# Fitting an antibody to a greasy, charged helical surface

The site on this nucleotidyltransferase from Bacteroides reticulotermitis posed a mixed chemical problem. Leucines and a tyrosine offered nonpolar surface, while the lysines and acids beside them would be costly to bury without partners. A script tried changes to an antibody Fv, each time starting from the incumbent, the best design so far. Every structure and binding verdict here came from computation, not experiment.

Target: MDKSKMKLITKLFEDIIEFNATHATDLFFGYCPHIRAVWFRGFAGGWNYKNDSPDLDFTFYYDGALASNPEKLNEVYKYMEDSK

Starting Fv: VH: EVQLQESGPSLVKPSQTLSLTCSVTGDSITNRFWSWIRKFPGNKLEYMGYISILGFTYYHPSLKSRISITRDTSKNQHYLQLSSVTTEDTATYYCANRIPDYWGEGTLVTVSA VL: DIVLTQSPATLSVTPGDSVSLSCRASQSISNKLHWYQQKSHESPRLLIKYATQSMSGIPSRFSGSGSGTDFTLSINSVETEDFGMYFCQQSLTDPYTFGGGTKLEIK

Predicted structure:
């Protein structure tokens, strides 16, 4: 992962942690180095066994043949801004 | 309370570059999307584009070759530059956030020879 | 681009009348539709976000309804301060777009 993408992703993870502390929505994220990706799953109203279908769900590939456009990370910020 | 204020020239000659500043108080500009929206004579609104929290820009396709939105985090300001203006760019220009619930006061810019 | 068509272009009413303003999208925009009021010489004011959510400080006579392609702003018992322009705006797809507006004017 190049340093510019690393800065974007680490800032985004920090912002997600702060979002989760102040909102009812649960926004999950993970780092998958074996496929060179990070993923995001959002659950409006919070996750539980009766609410386990995400309303945000995508994987961002940070390099390789399937590398995603970095602007796609804006969708996570739009999701956070739009959520309770 | 977040407050926005536009500044810049009110008169620009055709073919020149229109440059506007939005000064933001009450929040850091790195915490939000910031946009420019203009209202033409006849009450037509156009969402010109935005700069994201991550610093990426999006521009309306009709403006893409002429528009630049930038920010300076040390001054807590963001900027609009629109090059090669014509009389059709005469409008009131607003700075705002993304779904804007914060709007600047607006500044009328007239493009005239 | 998603086109928002507002109707009617002008509503002429007497204070106390109840009115409905229409906004129709060229494709589904889910609930990503917002309503603004703009009075002469003022900046737009967000009234309703996400089709139905009233902003803090907006009088209860304003309400929004609809989803998908058909949206309505309702004003129950119009007051003299309500005259001006009303715009809808979508935020589902870049570029974000505004409707052409409805002018609410005194009869």
């Amino acid at each position: 992962m190049d340093k510019s993408k690393m800065k974007l992703i680490t800032k985004l993870f920090e912002d997600i942690i702060e979002f989760n502390a102040t909102h009812a929505t649960d926004l999950f994220f993970g780092y998958c180095p074996h496929i060179r990706a990070v993923w995001f799953r959002g659950f409006a109203g919070g996750w539980n066994y009766k609410n386990d279908s995400p309303d945000l769900d995508f994987t961002f590939y940070y390099d390789g043949a399937l590398a995603s456009n970095p602007e796609k990370l804006n969708e996570v910020y739009k999701y956070m801004e739009d959520s309770k | 309370e977040v407050q926005l204020q536009e500044s810049g020239p009110s008169l620009v000659k055709p073919s020149q570059t229109l440059s506007l500043t939005c000064s933001v108080t009450g929040d850091s500009i790195t915490n939000r999307f910031w946009s420019w929206i203009r209202k033409f004579p006849g009450n037509k609104l156009e969402y010109m584009g935005y700069i994201s929290i991550l610093g990426f820009t999006y521009y309306h396709p009709s403006l893409k070759s002429r528009i630049s939105i930038t920010r300076d985090t040390s001054k807590n300001q963001h900027y609009l530059q629109l090059s090669s203006v014509t009389t059709e760019d005469t409008a009131t220009y607003y700075c705002a956030n993304r779904i804007p619930d914060y709007w600047g006061e607006g500044t009328l810019v007239t493009v005239s020879a | 681009d998603i086109v928002l068509t507002q109707s009617p272009a002008t509503l002429s009413v007497t204070p106390g009348d109840s009115v409905s303003l229409s906004c129709r999208a060229s494709q589904s925009i889910s609930n990503k539709l917002h309503w603004y009021q703009q009075k002469s010489h003022e900046s737009p004011r967000l009234l309703i976000k996400y089709a139905t959510q009233s902003m803090s400080g907006i009088p209860s006579r304003f309400s929004g309804s609809g989803s998908g392609t058909d949206f309505t702003l309702s004003i129950n018992s119009v007051e003299t301060e309500d005259f001006g322009m009303y715009f809808c705006q979508q935020s589902l797809t870049d570029p974000y777009t505004f409707g052409g507006g409805t002018k609410l004017e005194i009869k």

Numbering runs sequentially along each chain. Antibody residues are marked VH or VL, and unmarked residues belong to the target.

## 1. VH Leu54→Val / VL Tyr96→Asp

VH Leu54, in CDR-H2, rested against Leu8, Leu73 and Tyr77, while VL Tyr96, in CDR-L3, grazed Lys78. The predicted effect on affinity was strongly detrimental. No reliable binding mode emerged. Valine may have been too short for the nonpolar patch, though either change could have been responsible.

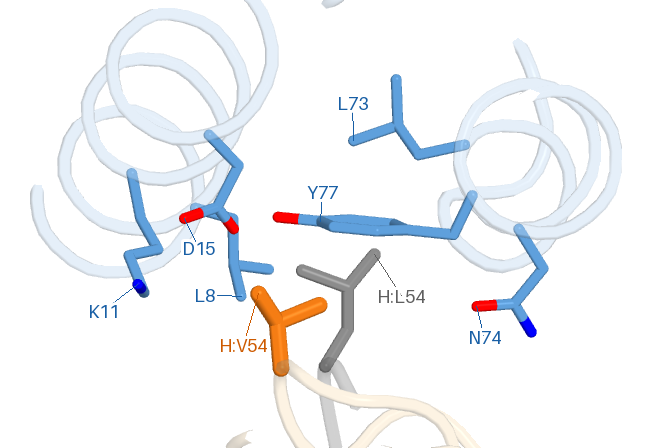
VH Leu54→Val near Leu8, Leu73 and Tyr77, with the old side chain gray, the new one orange and target residues blue. Throughout, dashed lines are the polar contacts of just the one model drawn; a bond that most other predictions lack is treated as absent in the text.

## 2. VH Thr30→Gln / VH Arg98→Pro

VH Thr30, in CDR-H1, brushed Lys11. VH Arg98, in CDR-H3, lay along Lys78 and formed salt bridges with Glu81 and Asp82. In the model, the changes appeared to impair binding severely. The Fv found no convincing position, plausibly because proline removed the charge and constrained the loop.

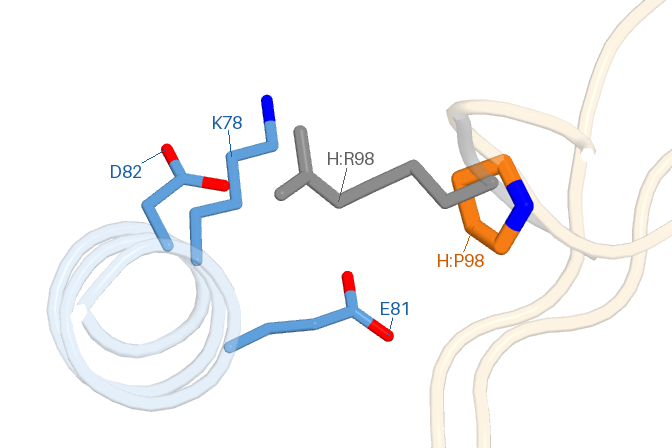
VH Arg98→Pro, overlaid on the incumbent's pose, with Lys78, Glu81 and Asp82.

## 3. VH Tyr50→Asp

VH Tyr50, in CDR-H2, hydrogen-bonded to Lys78. After this change, the binder showed a large predicted loss in affinity. Aspartate made no lasting target contact. Despite its complementary charge, it was probably too short to reach the lysine.

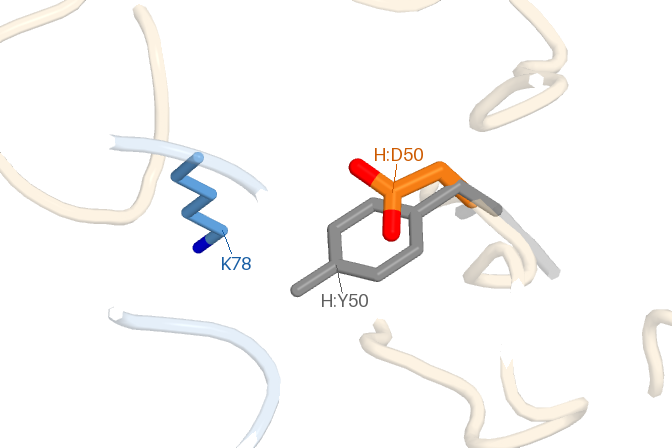
VH Tyr50→Asp beside Lys78.

## 4. VH Ile53→Arg / VL Tyr96→Leu

VH Ile53, in CDR-H2, leaned on Tyr77, and VL Tyr96 lay at the fringe of Lys78. Carrying both changes, the binder was impaired in modelled binding. The arginine kept the Tyr77 contact and added a salt bridge to Asp15, while the leucine made no stable contact. The new ion pair apparently did not repay the combined costs.

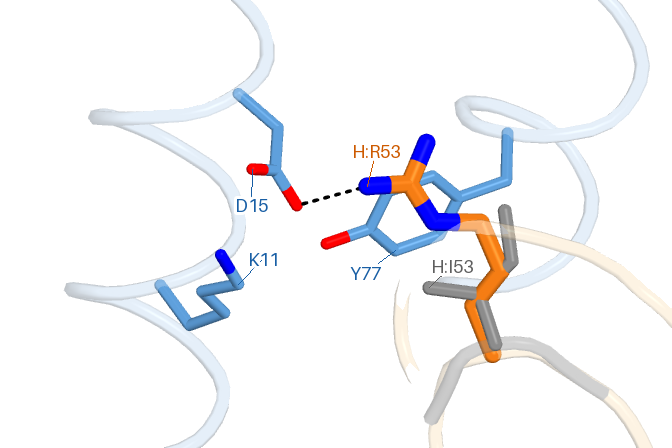
VH Ile53→Arg with Lys11, Asp15 and Tyr77.

## 5. VH Leu54→Trp / VH Arg98→Lys

VH Leu54 covered the nonpolar patch, and VH Arg98 bridged Glu81 and Asp82. These changes were expected to lower affinity sharply. The complex had no dependable geometry. Tryptophan may have crowded the patch, or lysine may have failed to span both acids as arginine's broad guanidinium group could.

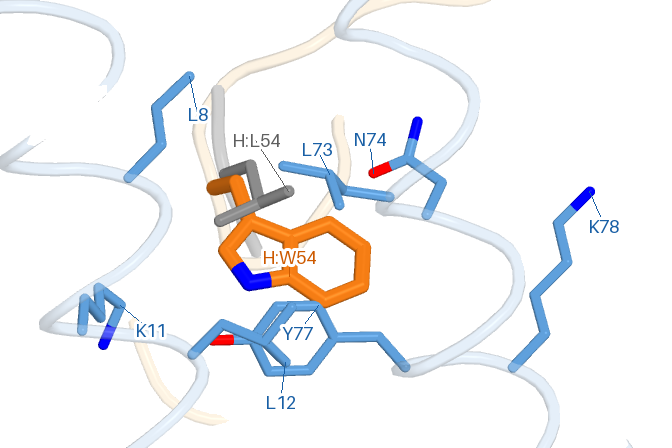
VH Leu54→Trp, overlaid on the incumbent's pose, near Leu8, Leu73 and Tyr77.

## 6. VL Lys32→Arg / VL Tyr96→Arg

VL Lys32, in CDR-L1, formed a salt bridge with Asp82, and VL Tyr96 skimmed Lys78. This mutant was a much weaker predicted binder. Both arginines only brushed Asp82, and the bridge was gone. Extra positive charge near Lys78 may also have hurt.

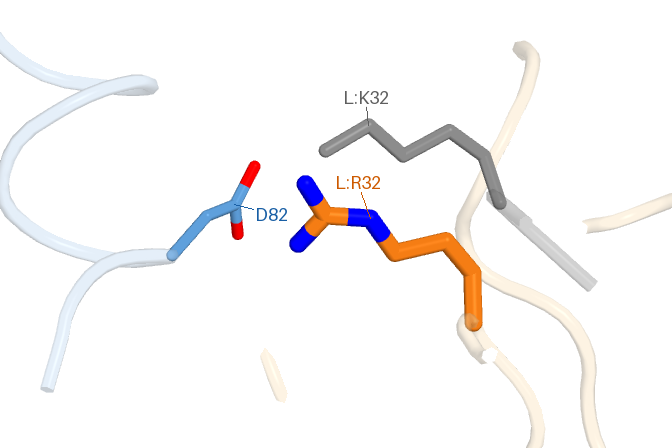
VL Lys32→Arg beside Asp82.

## 7. VH Ile53→Tyr / VH Asp101→Tyr

VH Ile53 touched Tyr77, whereas VH Asp101, in CDR-H3, had no regular target partner. The computed effect on affinity was highly unfavorable. VH Tyr53 still met Tyr77 and VH Tyr101 stayed out of contact, so the contacts did not explain the drop.

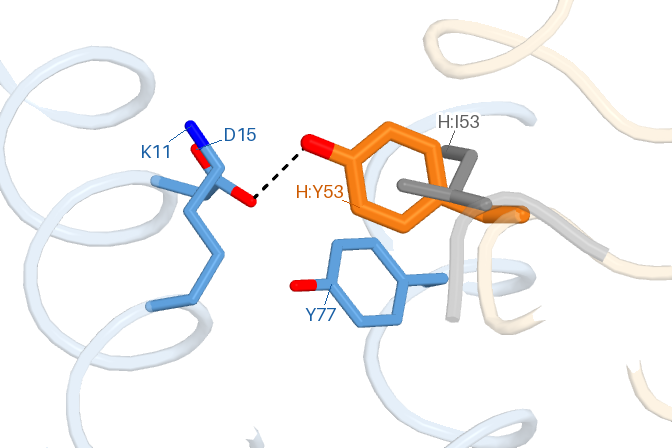
VH Ile53→Tyr with Lys11, Asp15 and Tyr77.

## 8. VH Leu54→Phe / VL Tyr50→Phe

VH Leu54 sat on the nonpolar patch, while VL Tyr50, in CDR-L2, pressed against Asp82 and hydrogen-bonded to it. The pair appeared to have little effect on predicted binding, and the incumbent stayed. Both phenylalanines kept the packing, but the hydrogen bond disappeared. That bond was perhaps dispensable, unless the two changes offset each other.

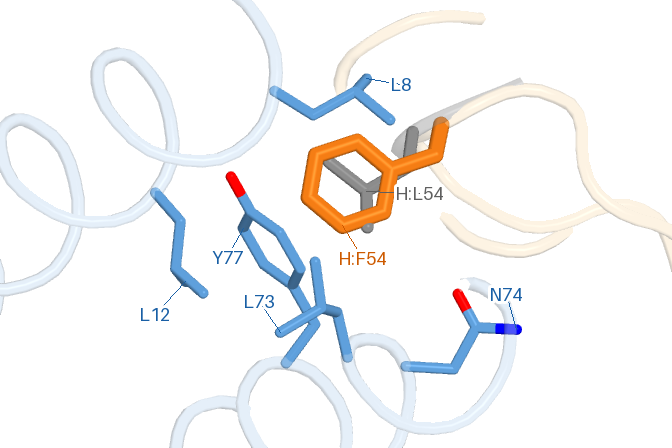
VH Leu54→Phe near Leu8, Leu73 and Tyr77.

## 9. VH Ile53→Tyr

This time VH Ile53, the neighbor of Tyr77, was changed alone. The binder showed a loss in predicted affinity. The Tyr77 contact persisted and VH Tyr50 gained packing against Lys78, but the ring may have been too bulky. The steeper fall in mutant 7 suggested that replacing VH Asp101 had carried its own cost.

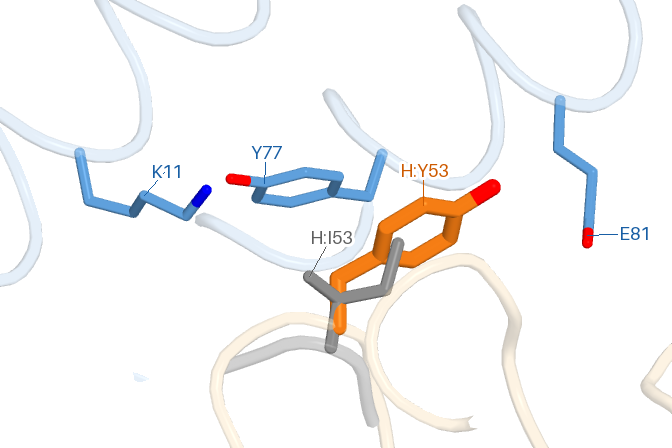
VH Ile53→Tyr with Lys11, Tyr77 and Glu81.

## 10. VH Phe33→Gln / VH Arg98→Ser

VH Phe33, in CDR-H1, lay across Asn74, Tyr77 and Lys78, and VH Arg98 held Glu81 and Asp82. With both replaced, modelled binding was badly impaired. No trustworthy pose remained, probably because a central ring and the salt bridges were removed together.

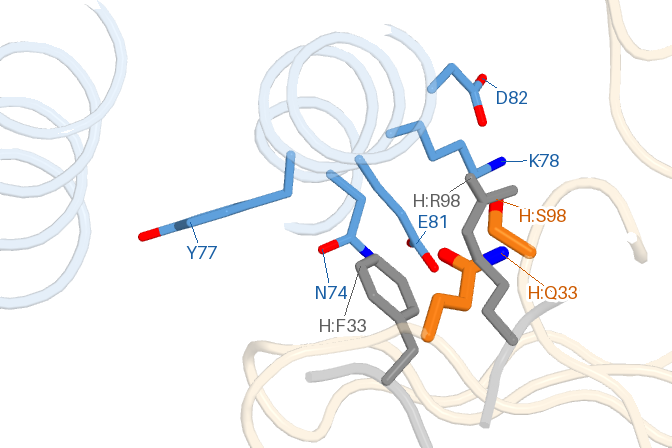
VH Phe33→Gln / VH Arg98→Ser with Asn74, Tyr77, Lys78, Glu81 and Asp82.

## 11. VH Ser52→Leu

VH Ser52, in CDR-H2, hydrogen-bonded to Asn74. The change was expected to lower affinity. Leucine merely rested on Asn74. VH Leu54 gained packing and a backbone hydrogen bond there, and VH Tyr50 settled against Lys78, but VH Phe56 lost Leu8. The larger side chain seemed to have shifted the loop.

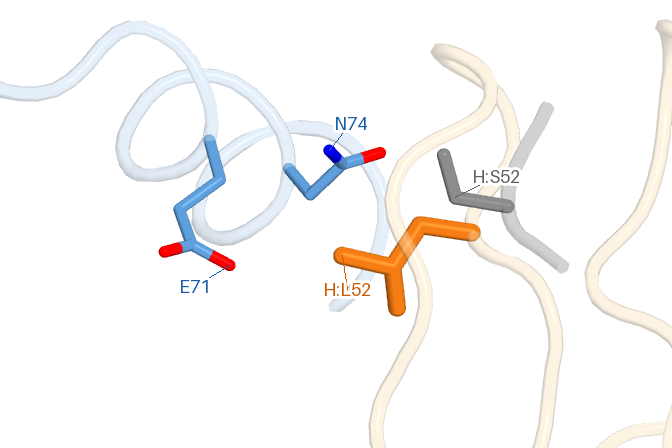
VH Ser52→Leu near Glu71 and Asn74.

## 12. VH Ser52→Lys / VH Arg98→Met

VH Ser52 bonded to Asn74, and VH Arg98 paired with Glu81 and Asp82. The mutant was computed to be a far weaker binder. Its placement was uncertain. Methionine could not form salt bridges, and lysine may have overfilled the serine's space.

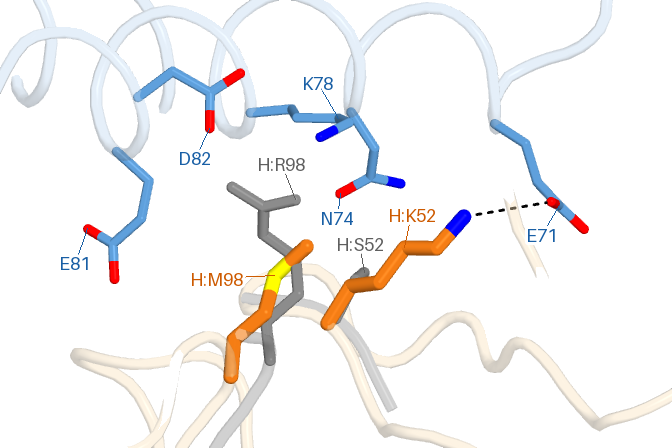
VH Ser52→Lys / VH Arg98→Met with Asn74, Lys78, Glu81 and Asp82.

## 13. VH Arg98→Lys / VL Asp94→Thr

Both original residues formed salt bridges, VH Arg98 with Glu81 and Asp82, and VL Asp94, in CDR-L3, with Lys78. The predicted effect was severely detrimental, and no credible complex emerged. As in mutant 5, keeping a positive charge was not enough, although lysine again came with another change.

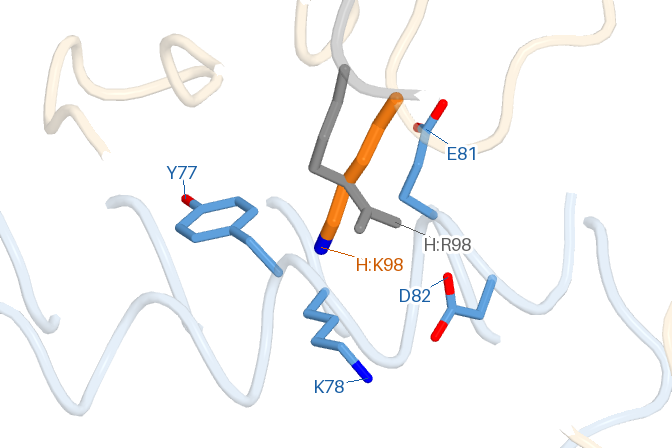
VH Arg98→Lys with Tyr77, Lys78, Glu81 and Asp82.

## 14. VH Ile53→Val / VL Asp94→Glu

VH Ile53 contacted Tyr77, and VL Asp94 paired with Lys78. These changes appeared to improve predicted binding, and the mutant became the incumbent. Both interactions survived, and VH Leu54 now also reached Lys11. Valine may have let the loop settle closer, or glutamate's extra length may have eased the salt bridge.

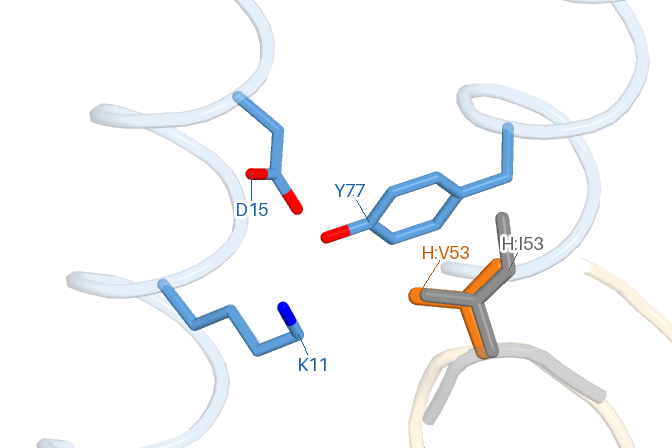
VH Ile53→Val with Lys11, Asp15 and Tyr77.

## 15. VL Tyr50→Leu

VL Tyr50 lay against Asp82 and hydrogen-bonded to it. After the change, the binder showed a predicted gain in affinity and became the incumbent. Leucine kept the packing without the bond, and framework residue VL Lys49 gained a hydrogen bond to the Glu81 backbone. A side chain smaller than tyrosine or phenylalanine may have allowed a closer approach.

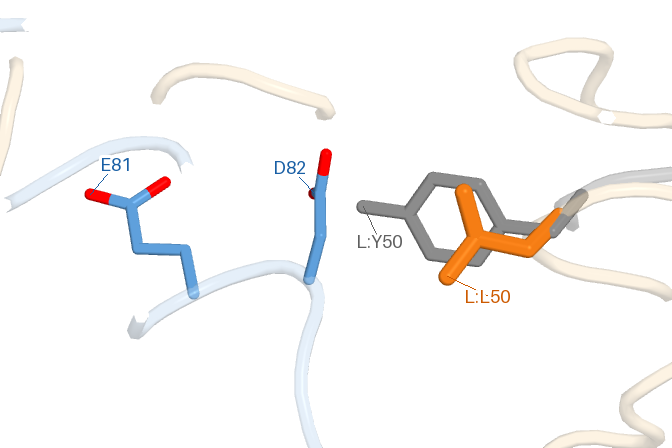
VL Tyr50→Leu near Glu81 and Asp82.

## 16. VH Val53→Ile / VL Glu94→Asp

VH Val53 touched Tyr77, and VL Glu94 bridged to Lys78. With the starting residues restored and VL Leu50 retained, modelled binding was impaired. The partners stayed the same, pointing to a subtle difference in fit. This supported the pair from mutant 14 without showing which change mattered.

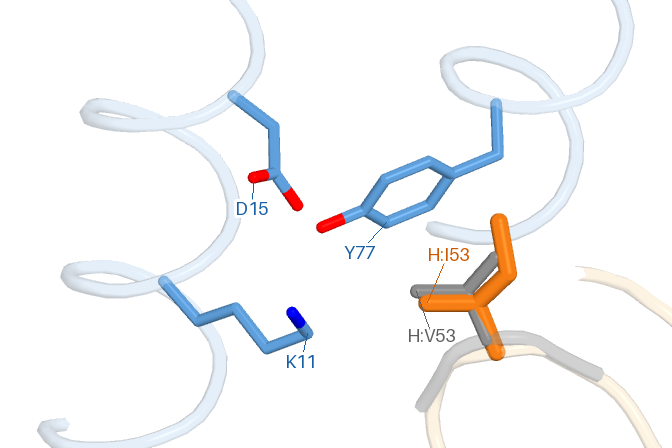
VH Val53→Ile with Lys11, Asp15 and Tyr77.

## 17. VH Ser52→Gln / VL Glu94→Tyr

VH Ser52 hydrogen-bonded to Asn74, and VL Glu94 countered the charge of Lys78. The changes were expected to cut affinity drastically. The model could not place the Fv reliably. Added bulk beside Asn74, the missing acid, or both could have been the cause.

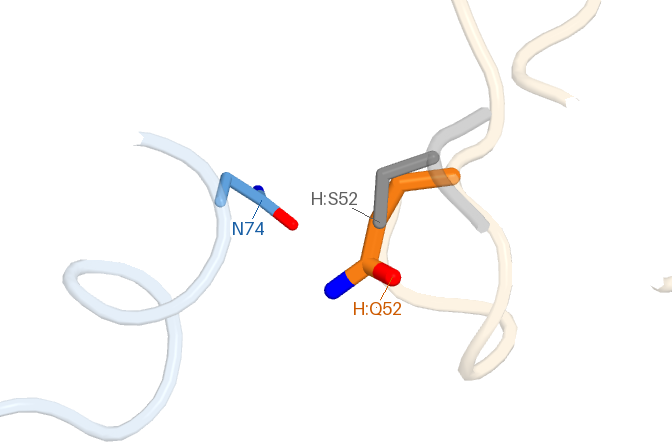
VH Ser52→Gln, overlaid on the incumbent's pose, beside Asn74.

## 18. VH Thr57→Pro

VH Thr57, in CDR-H2, made only glancing contact with Glu71. The mutant was predicted to bind about equally well and was not kept. Proline touched Glu71 just as lightly, suggesting that this position contributed little.

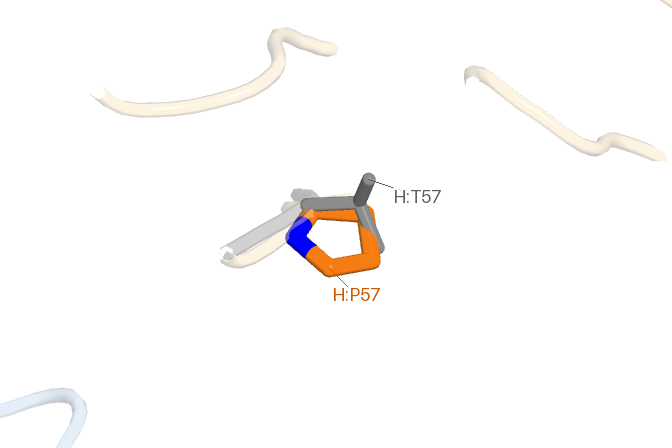
VH Thr57→Pro, with no target residue near enough to draw.

## The final design

The best design was mutant 15, carrying VH Ile53→Val / VL Tyr50→Leu / VL Asp94→Glu. It was predicted to bind far better than the start, with a confidently modelled interface.

Final Fv: VH: EVQLQESGPSLVKPSQTLSLTCSVTGDSITNRFWSWIRKFPGNKLEYMGYISVLGFTYYHPSLKSRISITRDTSKNQHYLQLSSVTTEDTATYYCANRIPDYWGEGTLVTVSA VL: DIVLTQSPATLSVTPGDSVSLSCRASQSISNKLHWYQQKSHESPRLLIKLATQSMSGIPSRFSGSGSGTDFTLSINSVETEDFGMYFCQQSLTEPYTFGGGTKLEIK

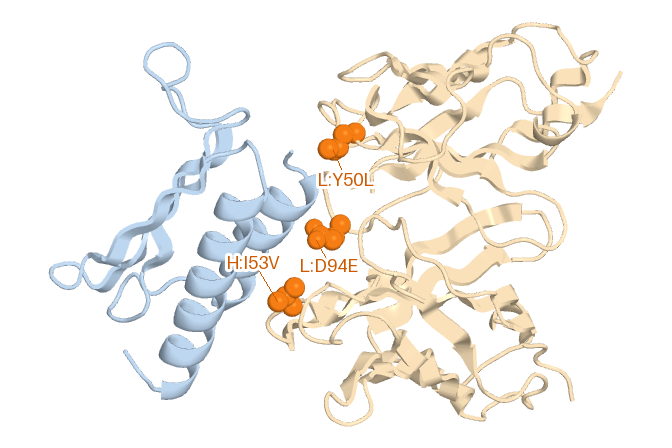
The final complex, with the target pale blue, the binder pale orange and side chains that differ from the start as orange spheres.

## What this target wants

On the nonpolar side, the predictions favored keeping hydrophobic cover: VH Phe33 across Asn74, Tyr77 and Lys78, VH Leu54 over Leu8, Leu73 and Tyr77, and VH Phe56 against Leu8, Pro70 and Glu71. Nearby they favored compact residues, with VH Ser52 bonding to Asn74 and VH Val53 beside Tyr77.

On the charged side, they favored VH Arg98 for Glu81 and Asp82, VL Lys32 for Asp82, and VL Glu94 for Lys78, the last tested only alongside VH Val53. At VL position 50, nonpolar leucine did better than tyrosine despite giving up a hydrogen bond.

The predictions argued against bulk at VH positions 52 and 53, a short acid at VH position 50, and removing the acid at VL position 94. Every mutant that replaced VH Arg98 lost a reliable pose, though each also carried a second change. Matching a charge or adding a contact did not guarantee better predicted binding, and side-chain size and reach seemed to matter as much.